Editing a minibinder against a Maritimibacter plasmid replication protein C domain

The target is the plasmid replication protein C C-terminal domain-containing protein from Maritimibacter.

Target sequence: MRGTNLPSNLVLSTCPEILTYAQGDIRSWHDLARLADIVRPMMGITTDVWETAMDTMGAIEASIVIAAVLERFSEIKNPGAYLRTLTIRSKERHFSSSPMVMALGRRTAA

Starting binder, 82 residues: SKARRIARILEELKAEFISSIRGRVTSERQKRLLVKFLKIAPKLREDAVEEAEEADEEELEEIIEKYEESLEAKKKLILSIP

Backbone model:
């Protein structure tokens, strides 16, 4: 469960939209990753983009990105292209999901 | 134009999707999820039509496949909920 600085409960409380697609409770990063894999094709994200993201930033980080992108789905034009860009930034060590999740948390507090 | 052709194909795929799950969506939760998916469908279609304007024939086929996969994933998810 390593590779992210975010607590799982913070991600889930900040990104409730992905939970609406779950059949049961999400209690672990593994559960979130399984859910993200189910949800990402609905968002128009192809298998090759998804697998490259997971290989690059790790399945947990990539799943957090899916959850966060889903919160802003109407605002993000072409989620697959967006994830590809984040994957490139991750290869260059210029990406972390933490600011993305924190920004979403501030929106709900306002 | 390629954009008009793609828009027509995607509308046909959406109609096939609706036809394929008609009568199989019975619970209130399934119905609410279907409505949610129909609300986001125009965005995916608009994104695909815009992408198609600069696409060659291979790229057009990939756009169509991506949209089909999205619809199939939606169908699987809806029908998996009690």
């Amino acid at each position: 469960m390593r590779g992210t600085n975010l607590p799982s409960n913070l991600v889930l409380s900040t990104c409730p939209e992905i939970l609406t697609y779950a059949q049961g409770d999400i209690r672990s990063w593994h559960d979130l990753a399984r859910l993200a894999d189910i949800v990402r094709p609905m968002m128009g994200i192809t298998t090759d983009v998804w697998e490259t993201a997971m290989d690059t930033m790790g399945a947990i980080e990539a799943s957090i990105v899916i959850a966060a992108v889903l919160e802003r789905f109407s605002e993000i034009k072409n989620p697959g292209a967006y994830l590809r860009t984040l994957t490139i930034r991750s290869k260059e060590r210029h990406f972390s999901s933490s600011p993305m999740v924190m920004a979403l948390g501030r929106r709900t507090a306002a | 134009s390629k954009a008009r052709r793609i828009a027509r194909i995607l509308e046909e795929l959406k109609a096939e999707f609706i036809s394929s799950i008609r009568g199989r969506v019975t619970s209130e939760r399934q119905k609410r999820l279907l409505v949610k998916f129909l609300k986001i469908a125009p965005k995916l279609r608009e994104d695909a039509v815009e992408e198609a304007e600069e696409a060659d024939e291979e790229e057009l086929e990939e756009i169509i496949e991506k949209y089909e996969e999205s619809l199939e994933a939606k169908k699987k998810l809806i029908l998996s909920i009690p």

Every structure and binding outcome below comes from computation rather than experiment.

Round 1. Evaluated Arg29→Ile + Glu51→Phe. This binder was predicted to bind much more weakly than the reference (the best design so far, here the starting one). Both positions lay on binder helix 2, where Arg29 only grazed target Ala22 and Glu51 only grazed target Asn78. The variant could not be placed reliably, so its new contacts were unknown. Putting hydrophobic groups at the probably wet margins of the interface may have been costly, but neither edit could be singled out.

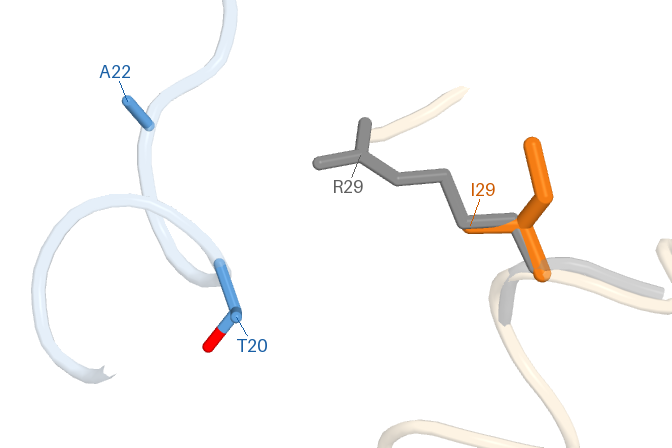
Arg29→Ile near target Thr20 and Ala22, laid onto the earlier pose, with the old side chain gray, the new one orange and target residues blue. Only one of the repeated predictions is pictured each time, with dashes for its possible hydrogen bonds; some don't hold up in repeat predictions, and the text doesn't count them.

Round 2. For Lys36→Tyr + Leu44→Phe, the consequence was a large drop in predicted binding. On helix 2, Lys36 had made a salt bridge to target Glu17, hydrogen-bonded to target Thr20 and rested against target Tyr21, while Leu44 lay against target Phe73. No trustworthy pose emerged. Tyrosine lacks the charge for that salt bridge, and the larger phenylalanine may have crowded its partner; either could have contributed.

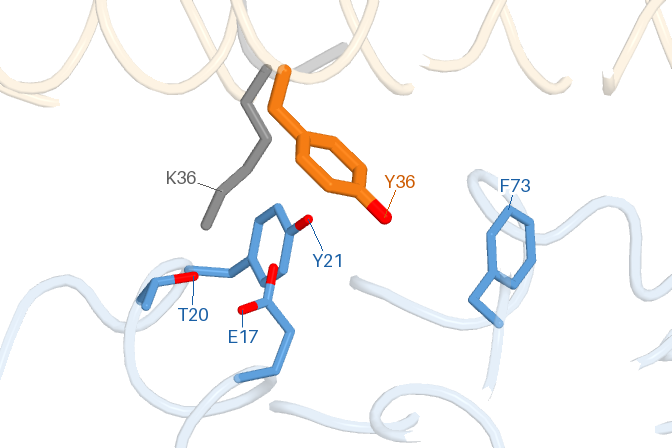
Lys36→Tyr, laid onto the earlier pose, with target Glu17, Thr20, Tyr21 and Phe73.

Round 3. One would expect the Glu51→Arg variant to bind the target far more weakly than the reference. Glu51 had only a glancing contact with target Asn78, and the variant's placement was uncertain. The edit reversed a charge near target Lys77, so repulsion was conceivable, but so small a contact did not explain so large a loss.

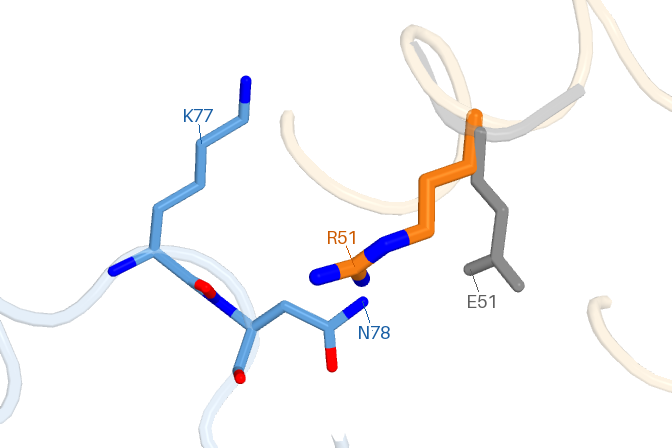
Glu51→Arg, laid onto the earlier pose, beside target Lys77 and Asn78.

Round 4. Carrying Phe37→Tyr + Leu77→Gln, the binder was probably much weaker than the reference. Phe37 on helix 2 and Leu77 on helix 3 had both pressed against target Tyr21 and Met42, with Leu77 also reaching target Ile38. The model found no dependable arrangement for the variant. Both edits brought polar groups to a hydrophobic patch, where they would plausibly lose their water without finding good hydrogen-bond partners.

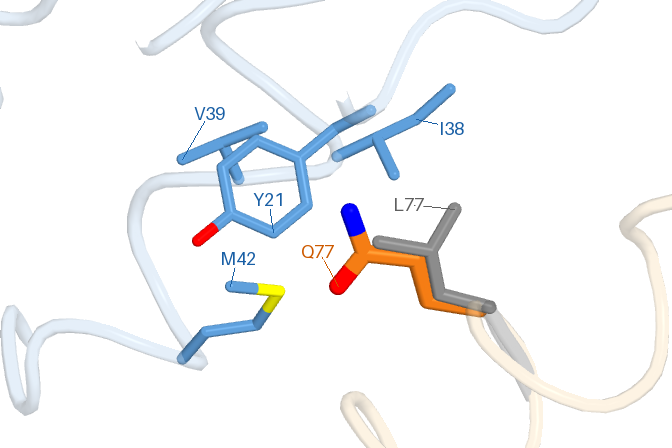
Leu77→Gln, laid onto the earlier pose, with target Tyr21, Ile38, Val39 and Met42.

Round 5. Evaluated Glu50→Tyr. This binder was predicted to bind more weakly than the reference. Glu50, on helix 2, had formed a salt bridge with target Lys77. The variant had no reliable pose, but a neutral tyrosine cannot preserve that pairing. Since the edit was made alone, the loss suggested that a negative charge was useful here.

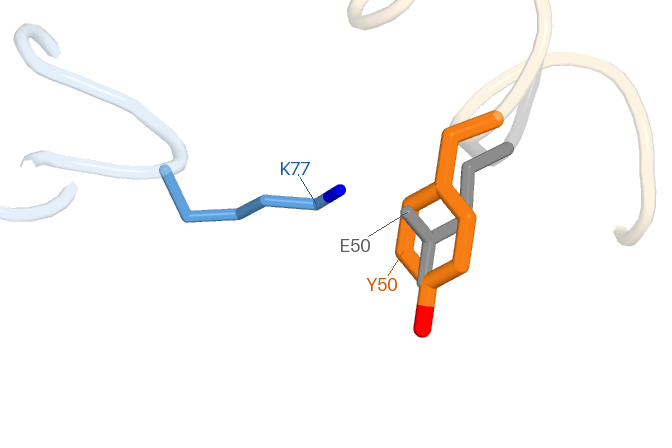
Glu50→Tyr beside target Lys77.

Round 6. With Leu33→Glu + Ala73→Asn, modelled binding worsened sharply. Leu33 on helix 2 had leaned on target Tyr21, and Ala73 on helix 3 had sat against target Pro41. Again the complex was too uncertain to read. Each edit replaced a nonpolar contact with a charged or polar group, a likely poor match for those rings, though their separate costs were unknown.

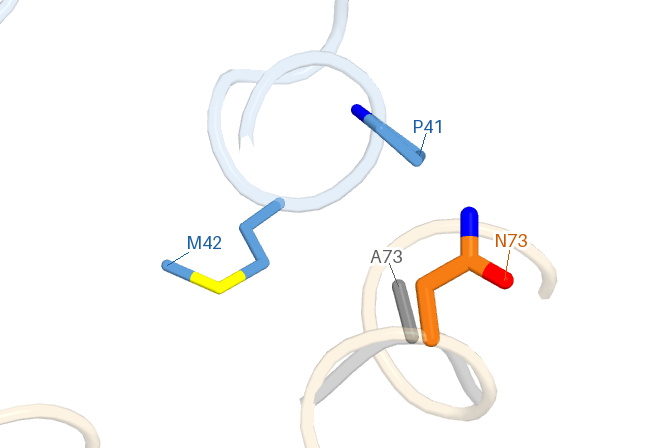
Ala73→Asn, laid onto the earlier pose, with target Pro41 and Met42.

Round 7. One would expect the Leu77→Phe variant to bind more tightly than the reference. The new ring on helix 3 touched the same target residues as the leucine had: Tyr21, Ile38 and Met42. The gain presumably came from covering that patch more fully with a larger nonpolar side chain, which also fitted the predicted loss when glutamine was tried here in round 4. This variant became the reference.

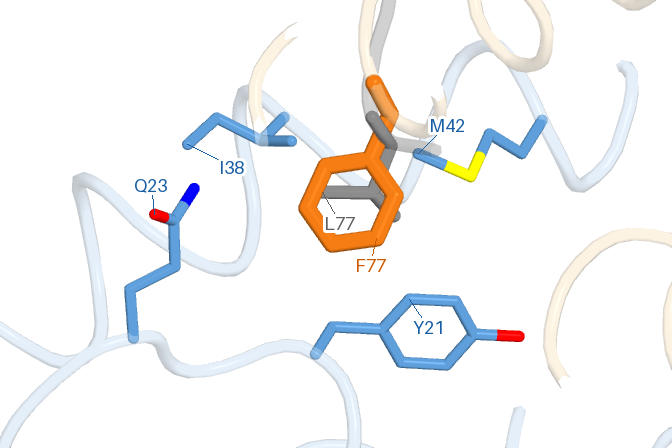
Leu77→Phe among target Tyr21, Gln23, Ile38 and Met42.

Round 8. Carrying Lys66→Thr + Lys74→Met, the binder was probably stronger than the reference. On helix 3, Lys66 had touched target Thr46, whereas Thr66 touched both that residue and target Gly44. Met74 kept the lysine's contact with target Met42. Elsewhere, binder Ser70 gained a hydrogen bond to the backbone of target Pro41, and binder Arg29 lost one to the backbone of target Ala22. Methionine offers similar reach to lysine without the charge, which may have suited the greasy surface, but the credit could not be divided. Both edits were carried forward.

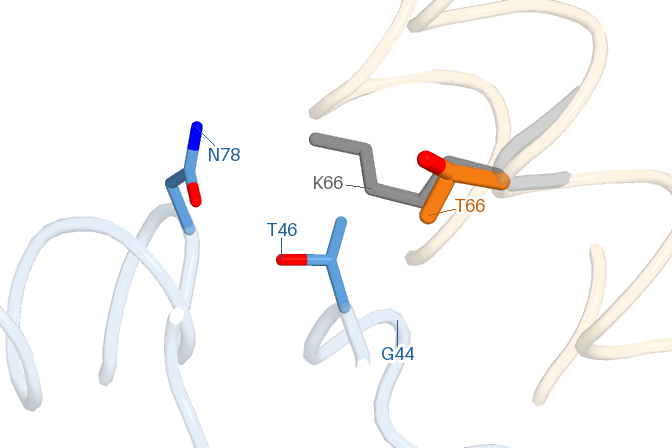
Lys66→Thr with target Gly44, Thr46 and Asn78.

Round 9. Evaluated Lys36→Arg + Phe37→His. This binder was predicted to bind far more weakly than the reference. Arg36 still hydrogen-bonded to target Thr20 and lay against it, but the salt bridge to target Glu17 disappeared. His37 kept the contact with target Met42 and lost the one with target Tyr21. Retaining a positive charge and a ring was not enough, perhaps because arginine presents its charge differently and histidine is smaller and more polar than phenylalanine.

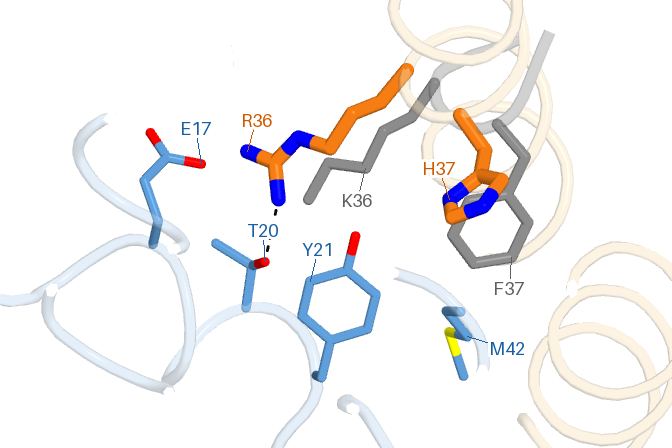
Lys36→Arg + Phe37→His with target Glu17, Thr20, Tyr21 and Met42.

Round 10. The result of Ser70→Trp was a steep fall in predicted binding. Ser70, on helix 3, had hydrogen-bonded to the backbone of target Pro41, and the variant could not be positioned with any certainty. A serine within reach of the target's main chain probably leaves little spare room, so tryptophan may have both removed the bond and pushed the surfaces apart.

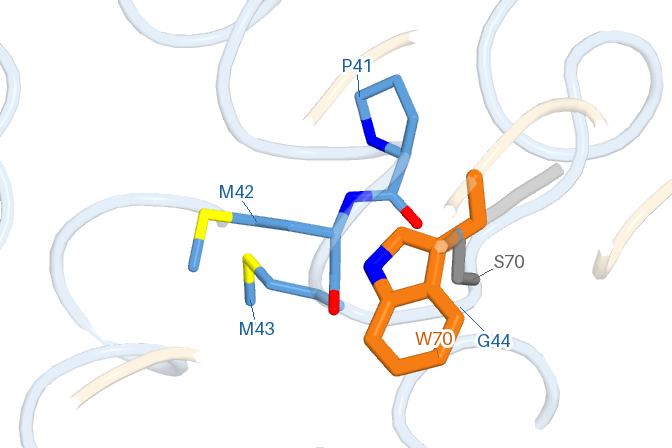
Ser70→Trp with target Pro41, Met42, Met43 and Gly44.

Round 11. One would expect the Ala73→Gly variant to bind much more weakly than the reference. Alanine had touched target Pro41, while glycine made no lasting contact. Binder Lys36 picked up target Tyr21 and binder Ile40 picked up target Met42, but binder Phe37 lost Tyr21 and binder Phe77 lost Met42. Removing one methyl group thus appeared to unsettle the hydrophobic center. Glycine's poor helix propensity may have added to the cost.

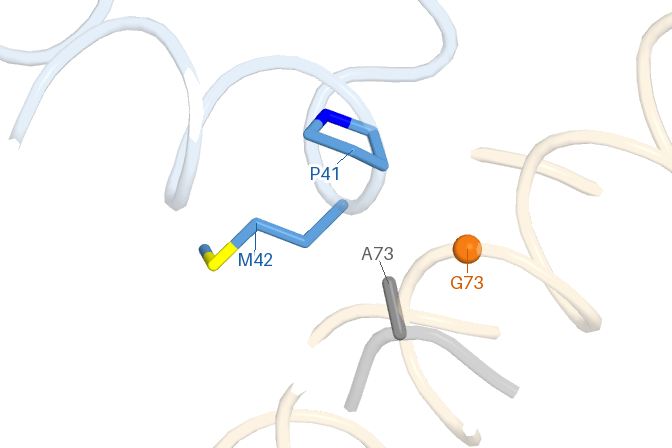
Ala73→Gly beside target Pro41 and Met42.

Round 12. Carrying Phe37→Arg + Glu51→Lys, the binder was probably far weaker than the reference. Arg37 lay along target Tyr21 and hydrogen-bonded to it, but gave up target Met42. Lys51 merely brushed target Asn78, as the glutamate had, and binder Asp47 lost its hydrogen bond to that residue's backbone. The new bond at position 37 may have been poor compensation for lost nonpolar contact, although the second edit left the cause ambiguous.

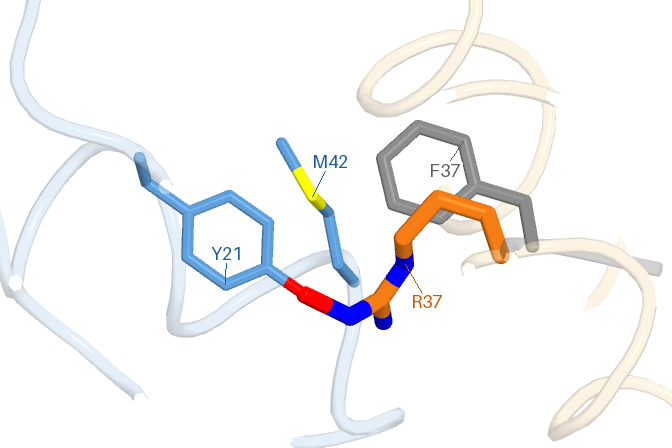
Phe37→Arg with target Tyr21 and Met42.

Round 13. Evaluated Ile6→Val. This binder was predicted to bind about as strongly as the reference. Position 6 lay on helix 1, and neither side chain made sustained contact with the target. Trimming one carbon away from the interface seemed to be tolerated, but the edit was not kept.

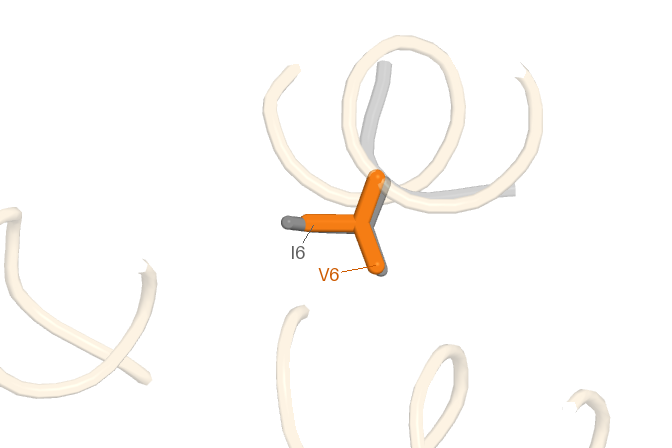
Ile6→Val, with no target residue close enough to be drawn.

Round 14. With Ala73→Thr + Met74→Leu, computed binding worsened greatly. Thr73 touched target Ile38 instead of target Pro41, while Leu74 stayed against target Met42. Binder Ser70 and Asp47 lost their hydrogen bonds to the target backbone, and binder Phe37 lost target Tyr21. Binder Leu33 and Lys36 gained contact with that tyrosine, and Lys36 with target Thr20 too. This looked like a shift of the whole binder, possibly because branched threonine did not fit alanine's space, though the leucine could also have mattered.

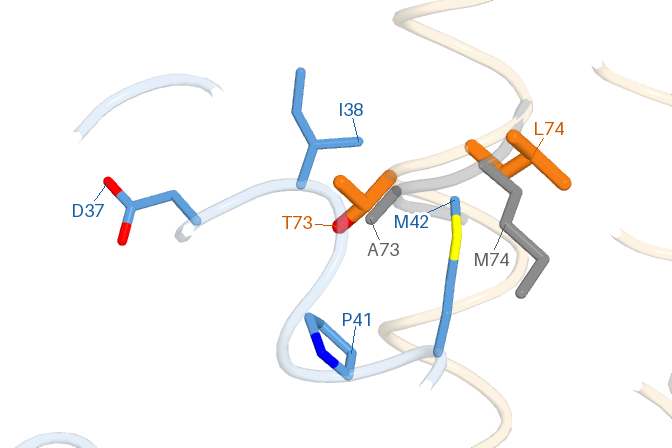
Ala73→Thr + Met74→Leu with target Asp37, Ile38, Pro41 and Met42, the old binder laid onto the new pose.

Round 15. One would expect the Arg45→Leu + Glu51→Arg variant to bind more tightly than the reference. Position 45, on helix 2, had no persistent target contact before or after. Arg51 brushed target Lys77 as well as Asn78. Binder Leu33 and Lys36 gained contact with target Tyr21, and binder Asp47 traded its hydrogen bond to the backbone of target Asn78 for contact with target Lys77. These changes did not clearly explain the gain. Glu51→Arg alone had brought a large predicted loss in round 3, so its effect apparently depended on context: Leu45, the intervening helix 3 edits, or both. The pair entered the reference.

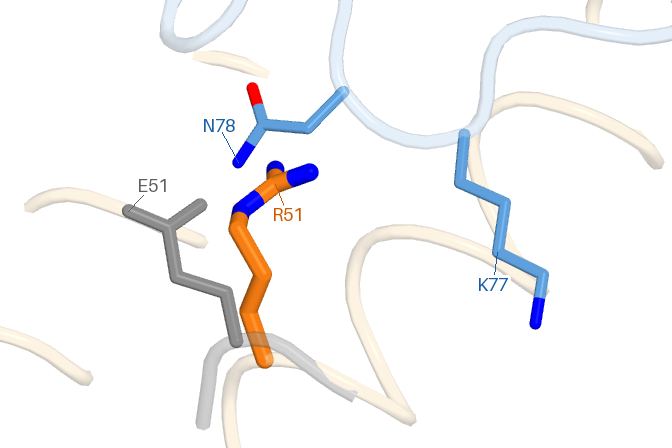
Glu51→Arg beside target Lys77 and Asn78.

Round 16. Carrying Leu34→Phe + Ile81→Val, the binder was probably no different in strength from the reference. Position 34, on helix 2, made no regular target contact with either side chain. In the C-terminal loop, Ile81 had rested against target Gln23, which the shorter valine only skimmed. That peripheral contact seemed to matter little, and neither edit was kept.

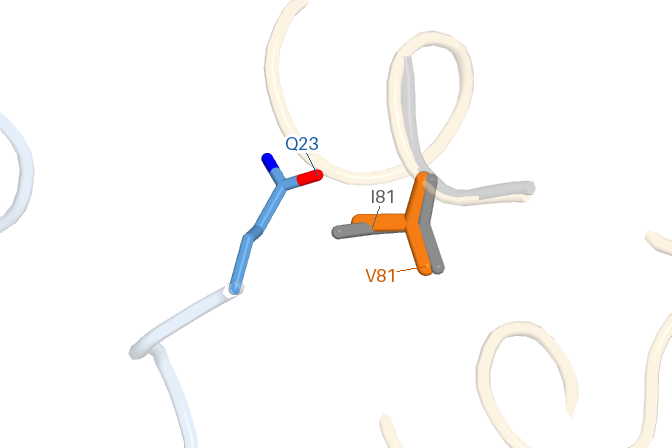
Ile81→Val beside target Gln23.

The best design overall was the round 15 variant, carrying Arg45→Leu + Glu51→Arg + Lys66→Thr + Lys74→Met + Leu77→Phe. It had a confidently modelled interface and was predicted to bind far better than the starting binder.

Final sequence: SKARRIARILEELKAEFISSIRGRVTSERQKRLLVKFLKIAPKLLEDAVERAEEADEEELEEIIETYEESLEAMKKFILSIP

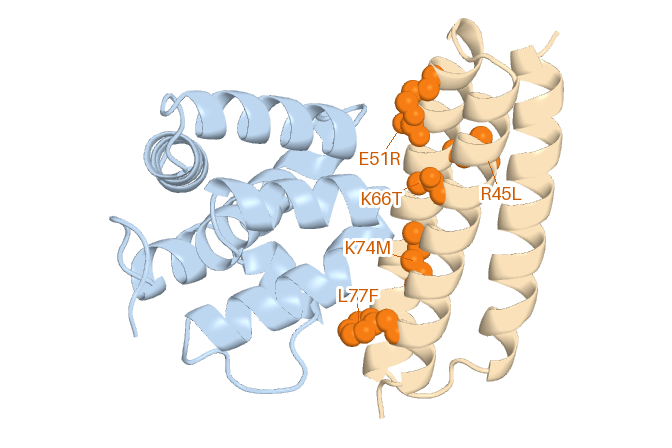
The whole final complex, with the target pale blue, the binder pale orange and side chains that differ from the start as orange spheres.

For this target, the predictions favored a nonpolar center supplied by binder helices 2 and 3. Phe37 and Phe77 covered target Tyr21 and Met42, with Phe77 also reaching Ile38, and were flanked by Leu33 and Met74. Binder Ile40 and Leu44 covered target Phe73. Next to target Pro41, the preference was for small side chains: alanine at 73 and a hydrogen-bonding serine at 70, with Thr66 nearby against target Gly44.

Around that center, the favored design paired binder Lys36 with target Glu17 and Thr20, and binder Glu50 with target Lys77, while binder Arg29 and Lys43 hydrogen-bonded to the target backbone. The predictions argued against polar replacements at 33, 37 and 77, bulk at 70, glycine or larger polar residues at 73, and giving up either salt bridge, although several of these lessons rested on paired edits. Arginine at 51 was favored only in combination and should not be assumed to help alone.